User: The target is a serine/threonine protein phosphatase: MQEAKNTARSLVRLGYDGLVYKTFRGHMAKERFEHEVRVLNYLQKQGCTFVPRVVETIPEDLFLVTTNCGKRVERLTEDKLRQIYAELEQYGVRHEDPYTRNVTYDLKLGRFCLIDFEFATILEQPDIGPPPPPPDPADQGPRGW

The starting minibinder is: QSRRERLRRRLERLIRILEERGDEDAARFRSLYEHFEGDADRLEILAEFIYDYYRDNPRIARVFQ

In silico complex, binder last:
Amino acid sequence: MQEAKNTARSLVRLGYDGLVYKTFRGHMAKERFEHEVRVLNYLQKQGCTFVPRVVETIPEDLFLVTTNCGKRVERLTEDKLRQIYAELEQYGVRHEDPYTRNVTYDLKLGRFCLIDFEFATILEQPDIGPPPPPPDPADQGPRGW
Amino acid sequence: QSRRERLRRRLERLIRILEERGDEDAARFRSLYEHFEGDADRLEILAEFIYDYYRDNPRIARVFQ
């Protein structure tokens, strides 16, 4: 059975232009779209280079275009997961979904990157954004903290 | 140009199937389709969105054969 995360809450594709195309669907789709854009813009302002950059939005369609952070990694140790997500927190953001599935490797940048910020917390604005879903026992891999 | 026209015909079929079944996302796919009308690459992305989400629907799968 295919992995359901992208189809349950969003549809994601890599375009021929090398950009990532995403549209949000399902429960609280508008709020999740708005929050992911908010978090990515915040991280860009903070100088974080290992996350997607917003290229375009079509808000009425919950449609987002970002830069590509490379392919998802297959496995990482618990220590490396913790390090990557802790590095994000140095830029003022907690990811809130700290699993291997949200880690990519960008060959051009030569480092691991993080994606999928729809439930992230901006630490100086902790009450903004949709609540994270309950933990799913079927989720792959350990938490990164 | 002929790639764009093939994609437009395919998308019209796909979106009409979703509209007929009362799919909750059909109106948004119609809006994206109209927004992307002049851009074959974006039309292909939209078609891939629909295929990825609905691949278990035989009417949808048939459009991609």

All structures and outcomes discussed here are computed, not measured.

The first mutant is D25→K/F36→W/Y53→F. Binder D25 forms a salt bridge with target R25, F36 rests against target F63, and Y53 touches target L11 and hydrogen-bonds to R25. What happens?

Expert: The modelled interface deteriorates sharply, so the starting design remains the baseline. No reliable pose emerges. Lysine may repel target R25 and tryptophan may crowd F63, but the three effects cannot be separated.

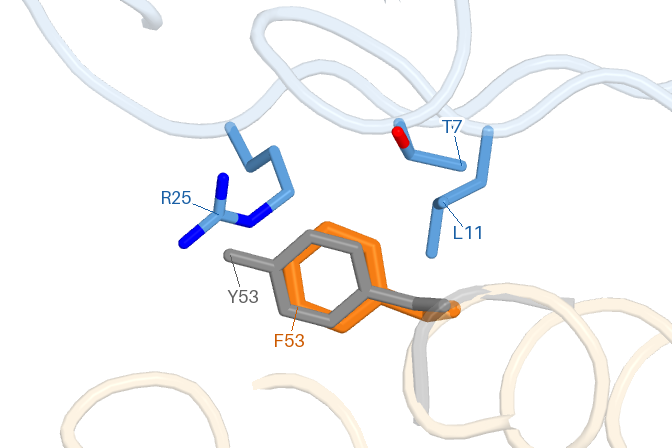
Y53→F is overlaid on the earlier pose, with the old side chain gray, the new one orange, and target T7, L11 and R25 blue. Dashes in these pictures mark polar contacts in a single prediction; some don't hold up in repeat predictions, and the text doesn't count them.

User: What about E44→Q/I45→V/E48→L in helix 3? E44 hydrogen-bonds to target Y16, I45 lies against target Y21, and E48 pairs with target R13.

Expert: This is expected to be a weaker binder and is dropped. Each new side chain still touches the same partner, and binder F49 gains contact with target F63, but the hydrogen bond and salt bridge disappear. Those losses or valine's smaller surface could contribute.

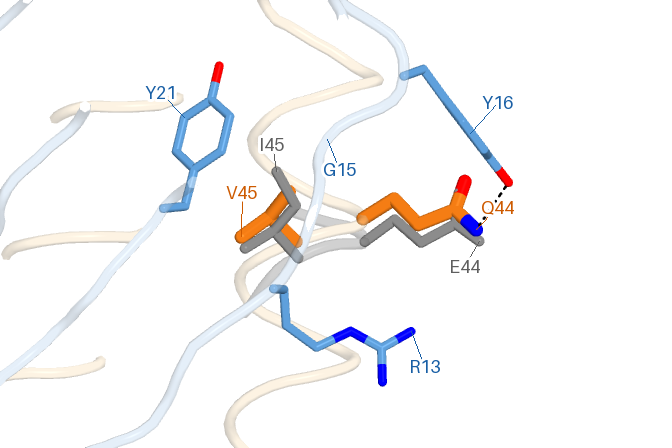
I45→V and E44→Q appear with target R13, G15, Y16 and Y21.

User: How does F29→Y/F36→Y/R42→K fare? The phenylalanines contact target L11 and F63 respectively, while R42 lies along target Y21 and forms a salt bridge with E56.

Expert: The modelled interface deteriorates, and the baseline stays. Binder Y36 and K42 hydrogen-bond to target E56 and Y21 respectively, but the salt bridge is gone and binder Y29 only grazes target L11. The new hydrogen bonds apparently fail to compensate.

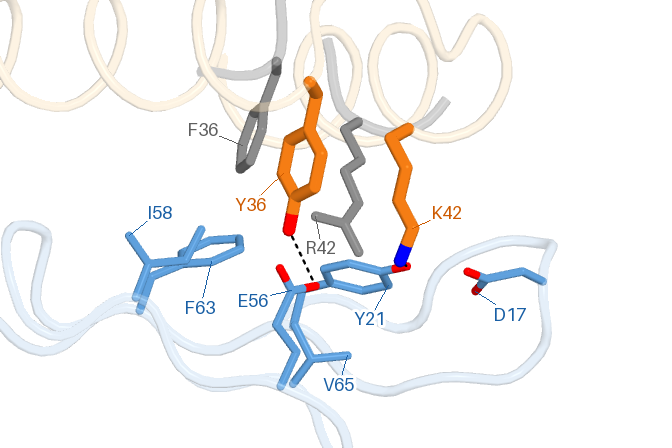
F36→Y and R42→K are shown with target Y21, E56, I58 and F63.

User: And D25→E/L32→F/R42→D? D25 and R42 pair with target R25 and E56, and L32 sits against target D61 and F63.

Expert: A much weaker binder is expected, with no dependable pose, so nothing carries forward. Aspartate could repel target E56, and phenylalanine may not fit the leucine's space, though neither is tested alone.

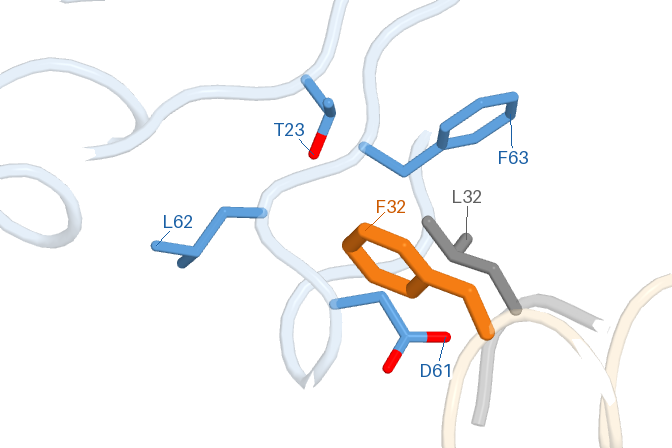
L32→F is laid onto the earlier pose beside target T23, D61, L62 and F63.

User: What does F49→W do alone? From helix 3, F49 touches two target strands, at L11, V12 and R13 and at Y21, K22 and T23.

Expert: The modelled interface improves, making this the baseline. W49 gives up target V12, keeps the other partners and reaches F63. The larger ring probably covers this strand surface more fully, including the nonpolar stems of its charged residues.

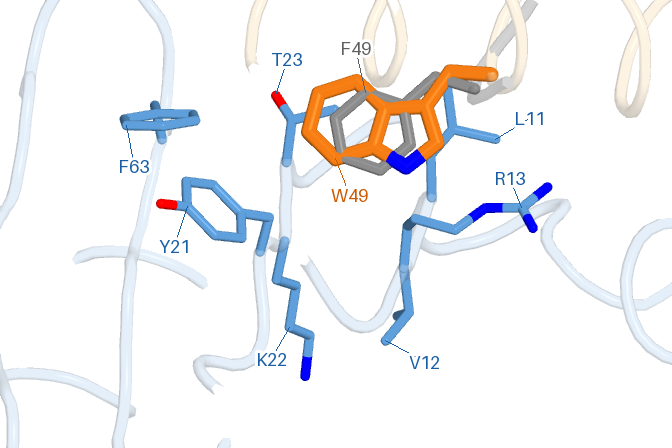
F49→W is shown among target L11, V12, R13, Y21, K22, T23 and F63.

User: In helix 2, S31 hydrogen-bonds to target D61. What comes of S31→A?

Expert: It is expected to be a far weaker binder, so serine stays. Alanine has no hydroxyl and hardly reaches target D61. As this is the only substitution, that hydrogen bond seems important.

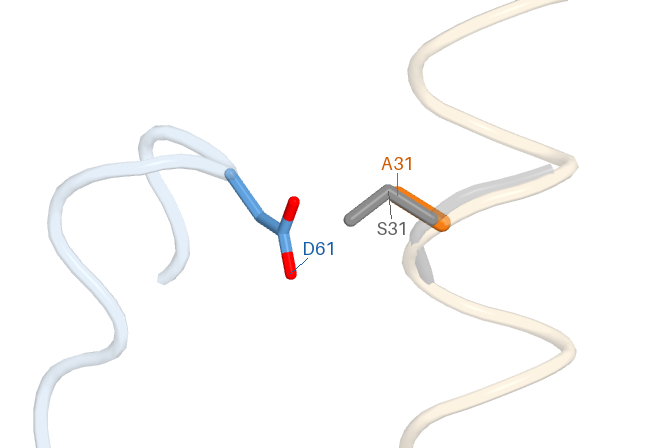
S31→A appears beside target D61.

User: How about H35→K/E37→L? H35 touches target I58 and E60 and hydrogen-bonds to D61, while E37, in a binder loop, has no consistent target partner.

Expert: The modelled interface improves greatly, and both substitutions join the baseline. K35 still lies against target I58 and forms salt bridges with E60 and D61; L37 makes no lasting contact. Lysine plausibly suits this spot, offering a hydrocarbon stem to the isoleucine and a positive tip to the acidic loop, but a contribution from L37 cannot be excluded.

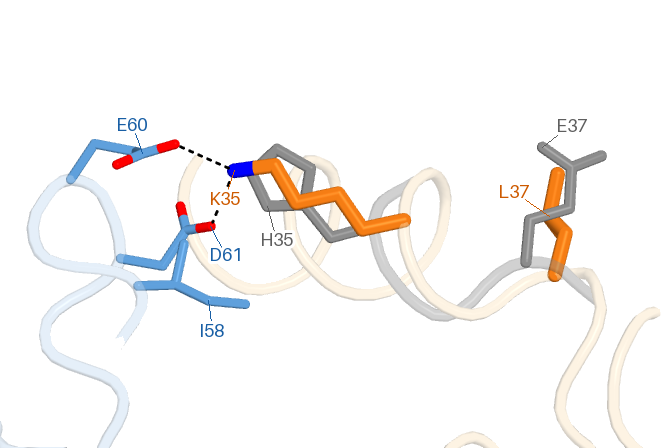
H35→K and E37→L are drawn with target I58, E60 and D61.

User: F36 rests against target F63. What is predicted for F36→H?

Expert: A large deterioration of the modelled interface, so F36 is retained. The mutant has no trustworthy pose. Histidine is smaller and more polar, and is probably a poor partner for this hydrophobic patch.

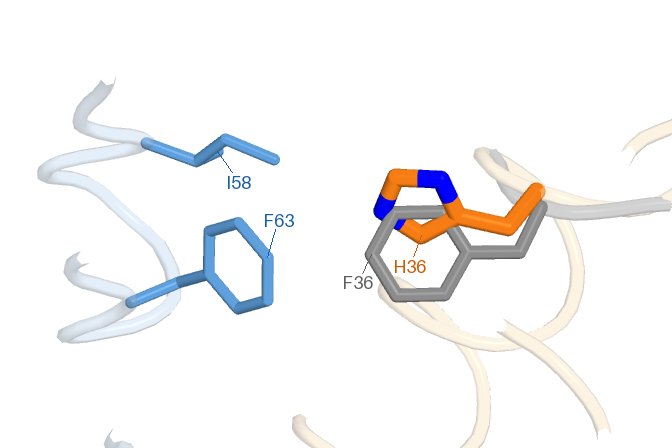
F36→H is superimposed on the earlier pose near target I58 and F63.

User: What of E48→G/D52→E/Y53→L? Both acids form salt bridges with target R13. Y53 touches target T7, L11 and R25, hydrogen-bonding to the arginine.

Expert: This mutant is expected to be a stronger binder and becomes the baseline. G48 scarcely meets target R13, E52 lies against target T7, and L53 keeps contact with target L11 and R25. The contacts do not explain the gain, though they suggest that both salt bridges and the tyrosine's hydrogen bond are dispensable in this combination.

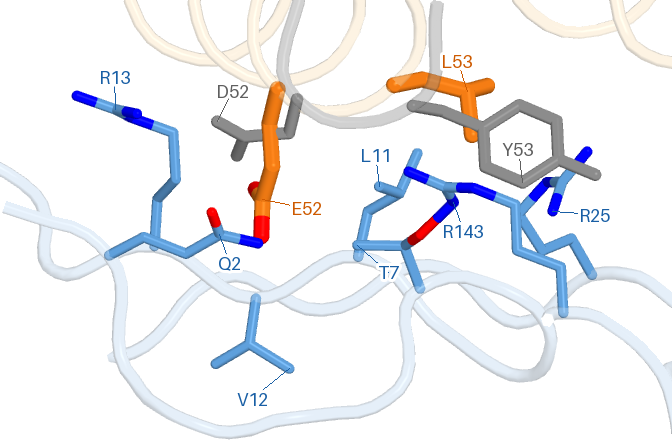
Y53→L and D52→E are shown with target T7, L11, R13 and R25.

User: Binder R3, in helix 1, only brushes target Y16. What happens with R3→Y?

Expert: The modelled interface deteriorates severely, and R3 stays. Tyrosine finds no stable target contact. Elsewhere, binder E24 loses its salt bridge to target R25, and binder R28 its hydrogen bond to target T23. An indirect shift in the binder is possible, but the local contacts offer no explanation.

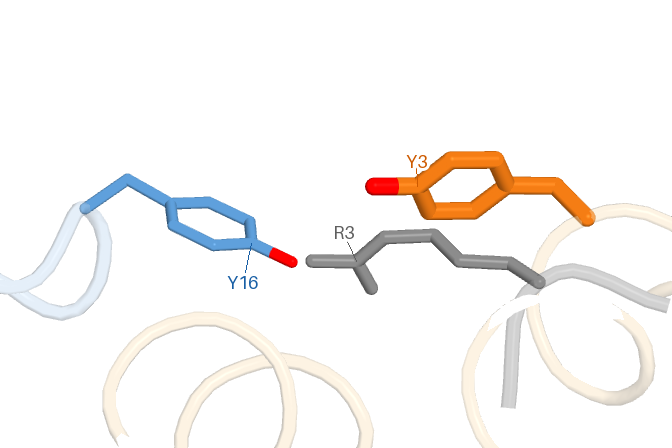
R3→Y is drawn with target Y16.

User: And E52→S, where the glutamate touches target T7?

Expert: Predicted binding is about the same, and the baseline keeps E52. Serine makes only glancing contact with target T7, suggesting that this interaction contributes little.

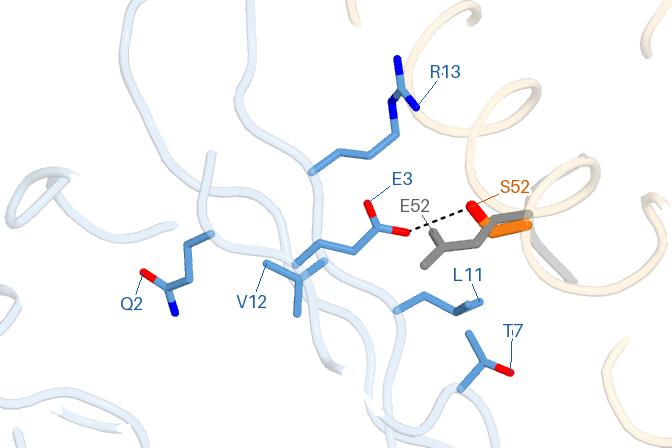
E52→S appears with target residues including T7, L11 and R13.

User: Binder R28 hydrogen-bonds to target T23 and the backbone of F24, and leans on D61. How does R28→Q compare?

Expert: The modelled interface holds roughly level, so R28 remains. Glutamine preserves both hydrogen bonds and adds one to the backbone of target D61. Salt bridges also appear from binder R21 to target E3, and from binder D23 and D25 to target K5. Hydrogen bonding may matter more than charge at position 28.

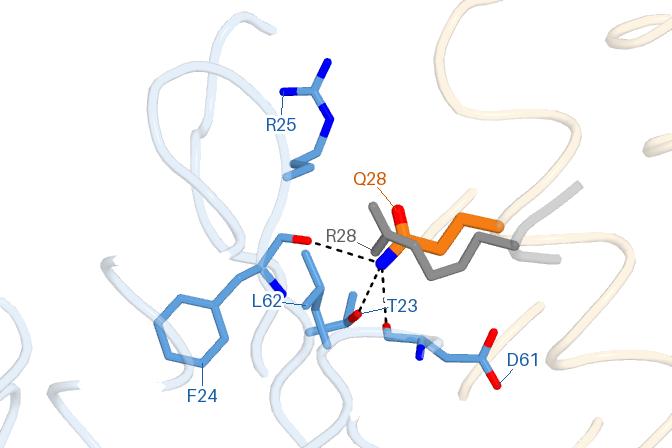
R28→Q is shown with target T23, F24, R25, D61 and L62.

User: What follows from L32→F/E44→R? L32 contacts target D61 and F63, and E44 touches and hydrogen-bonds to target Y16.

Expert: It is expected to be a much weaker binder and is set aside, with no convincing pose. Both mutants containing F32 fare badly, which fits crowding there, but each carries other substitutions, and the charge reversal at 44 could also be responsible.

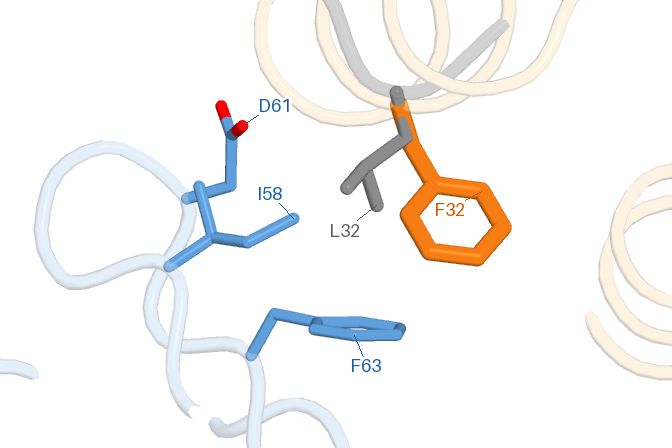
L32→F is placed on the earlier pose with target I58, D61 and F63.

User: What about K35→N/R42→W? K35 touches target I58 and pairs with E60 and D61; R42 touches target Y21 and pairs with E56.

Expert: Here the modelled interface deteriorates steeply, leaving the baseline unchanged. The mutant cannot be placed reliably. Removing two positive charges that face target acids is a likely cause, although tryptophan's bulk may also matter.

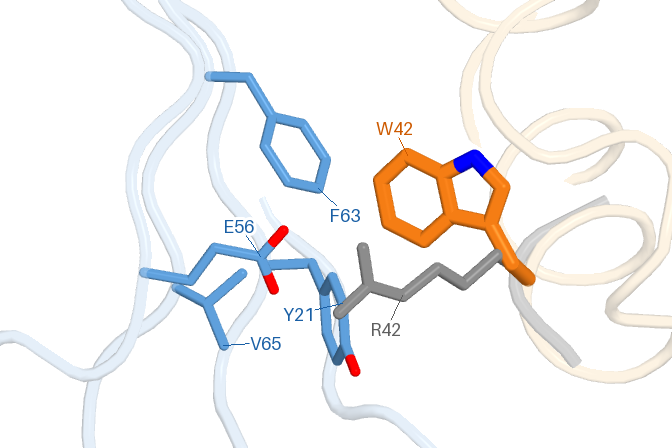
R42→W is overlaid on the earlier pose near target Y21, E56, F63 and V65.

User: R55, in a binder loop, hydrogen-bonds to target Q2. What does R55→Y do?

Expert: Expected binding is essentially unchanged, and R55 is kept. Tyrosine has no persistent target contact, so the bond to Q2 appears to be optional.

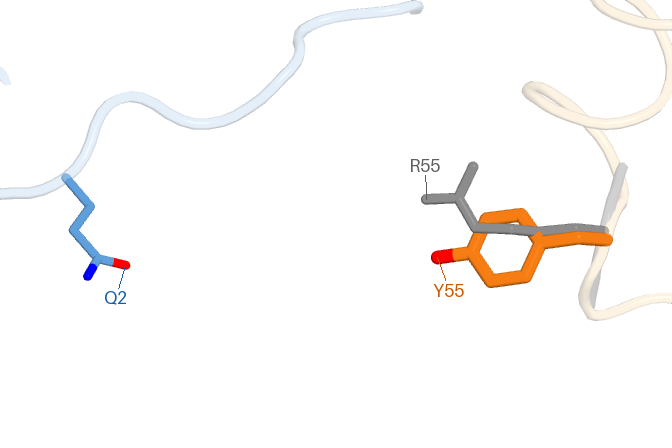
R55→Y is shown with target Q2.

User: And R28→F/R55→S? R28 hydrogen-bonds to target T23 and the F24 backbone, and R55 to target Q2.

Expert: A far weaker binder is expected, so neither substitution is adopted. F28 lies against target T23, D61 and F63 without the hydrogen bonds, and S55 has no regular partner. Since tyrosine at 55 and glutamine at 28 are tolerated, the lost bonds at 28 are the likelier cause, though this pair does not isolate them.

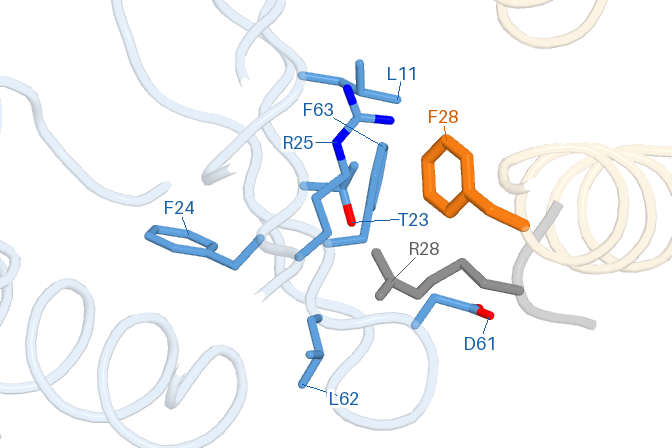
R28→F appears with target T23, F24, D61 and F63.

User: Which design comes out best, and what does this target want from a binder?

Expert: The best carries H35→K/E37→L/E48→G/F49→W/D52→E/Y53→L and is expected to be a much stronger binder than the start, with a confidently modelled interface. Its sequence is: QSRRERLRRRLERLIRILEERGDEDAARFRSLYEKFLGDADRLEILAGWIYELYRDNPRIARVFQ

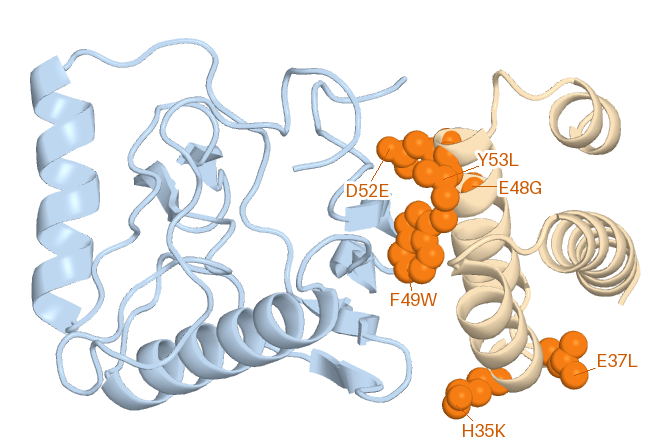
The whole final complex shows the target in pale blue and the binder in pale orange, with side chains that differ from the start as orange spheres.

The predictions favor a hydrophobic face on binder helices 2 and 3, laid across the target's strands. Tryptophan at 49 spans target L11, Y21 and F63, and phenylalanine at 36 meets F63. Binder F29, L32 and I45 complete that face, although none is tested alone.

Around it, they favor serine at 31 for target D61, and a hydrogen-bond donor at 28, arginine or glutamine, for target T23 and the F24 backbone. Positive side chains at 35 and 42, facing target E60, D61 and E56, and an acid at 25, facing target R25, also seem preferred, on the evidence of combined substitutions. Binder positions 52 and 55 are more permissive, and salt bridges to target R13 appear optional.

The predictions argue against histidine at 36, alanine at 31 and tyrosine at 3, even though that last position hardly contacts the target. Less certainly, they argue against phenylalanine at 28 or 32, and against removing or reversing the charges at 25, 35, 42 and 44.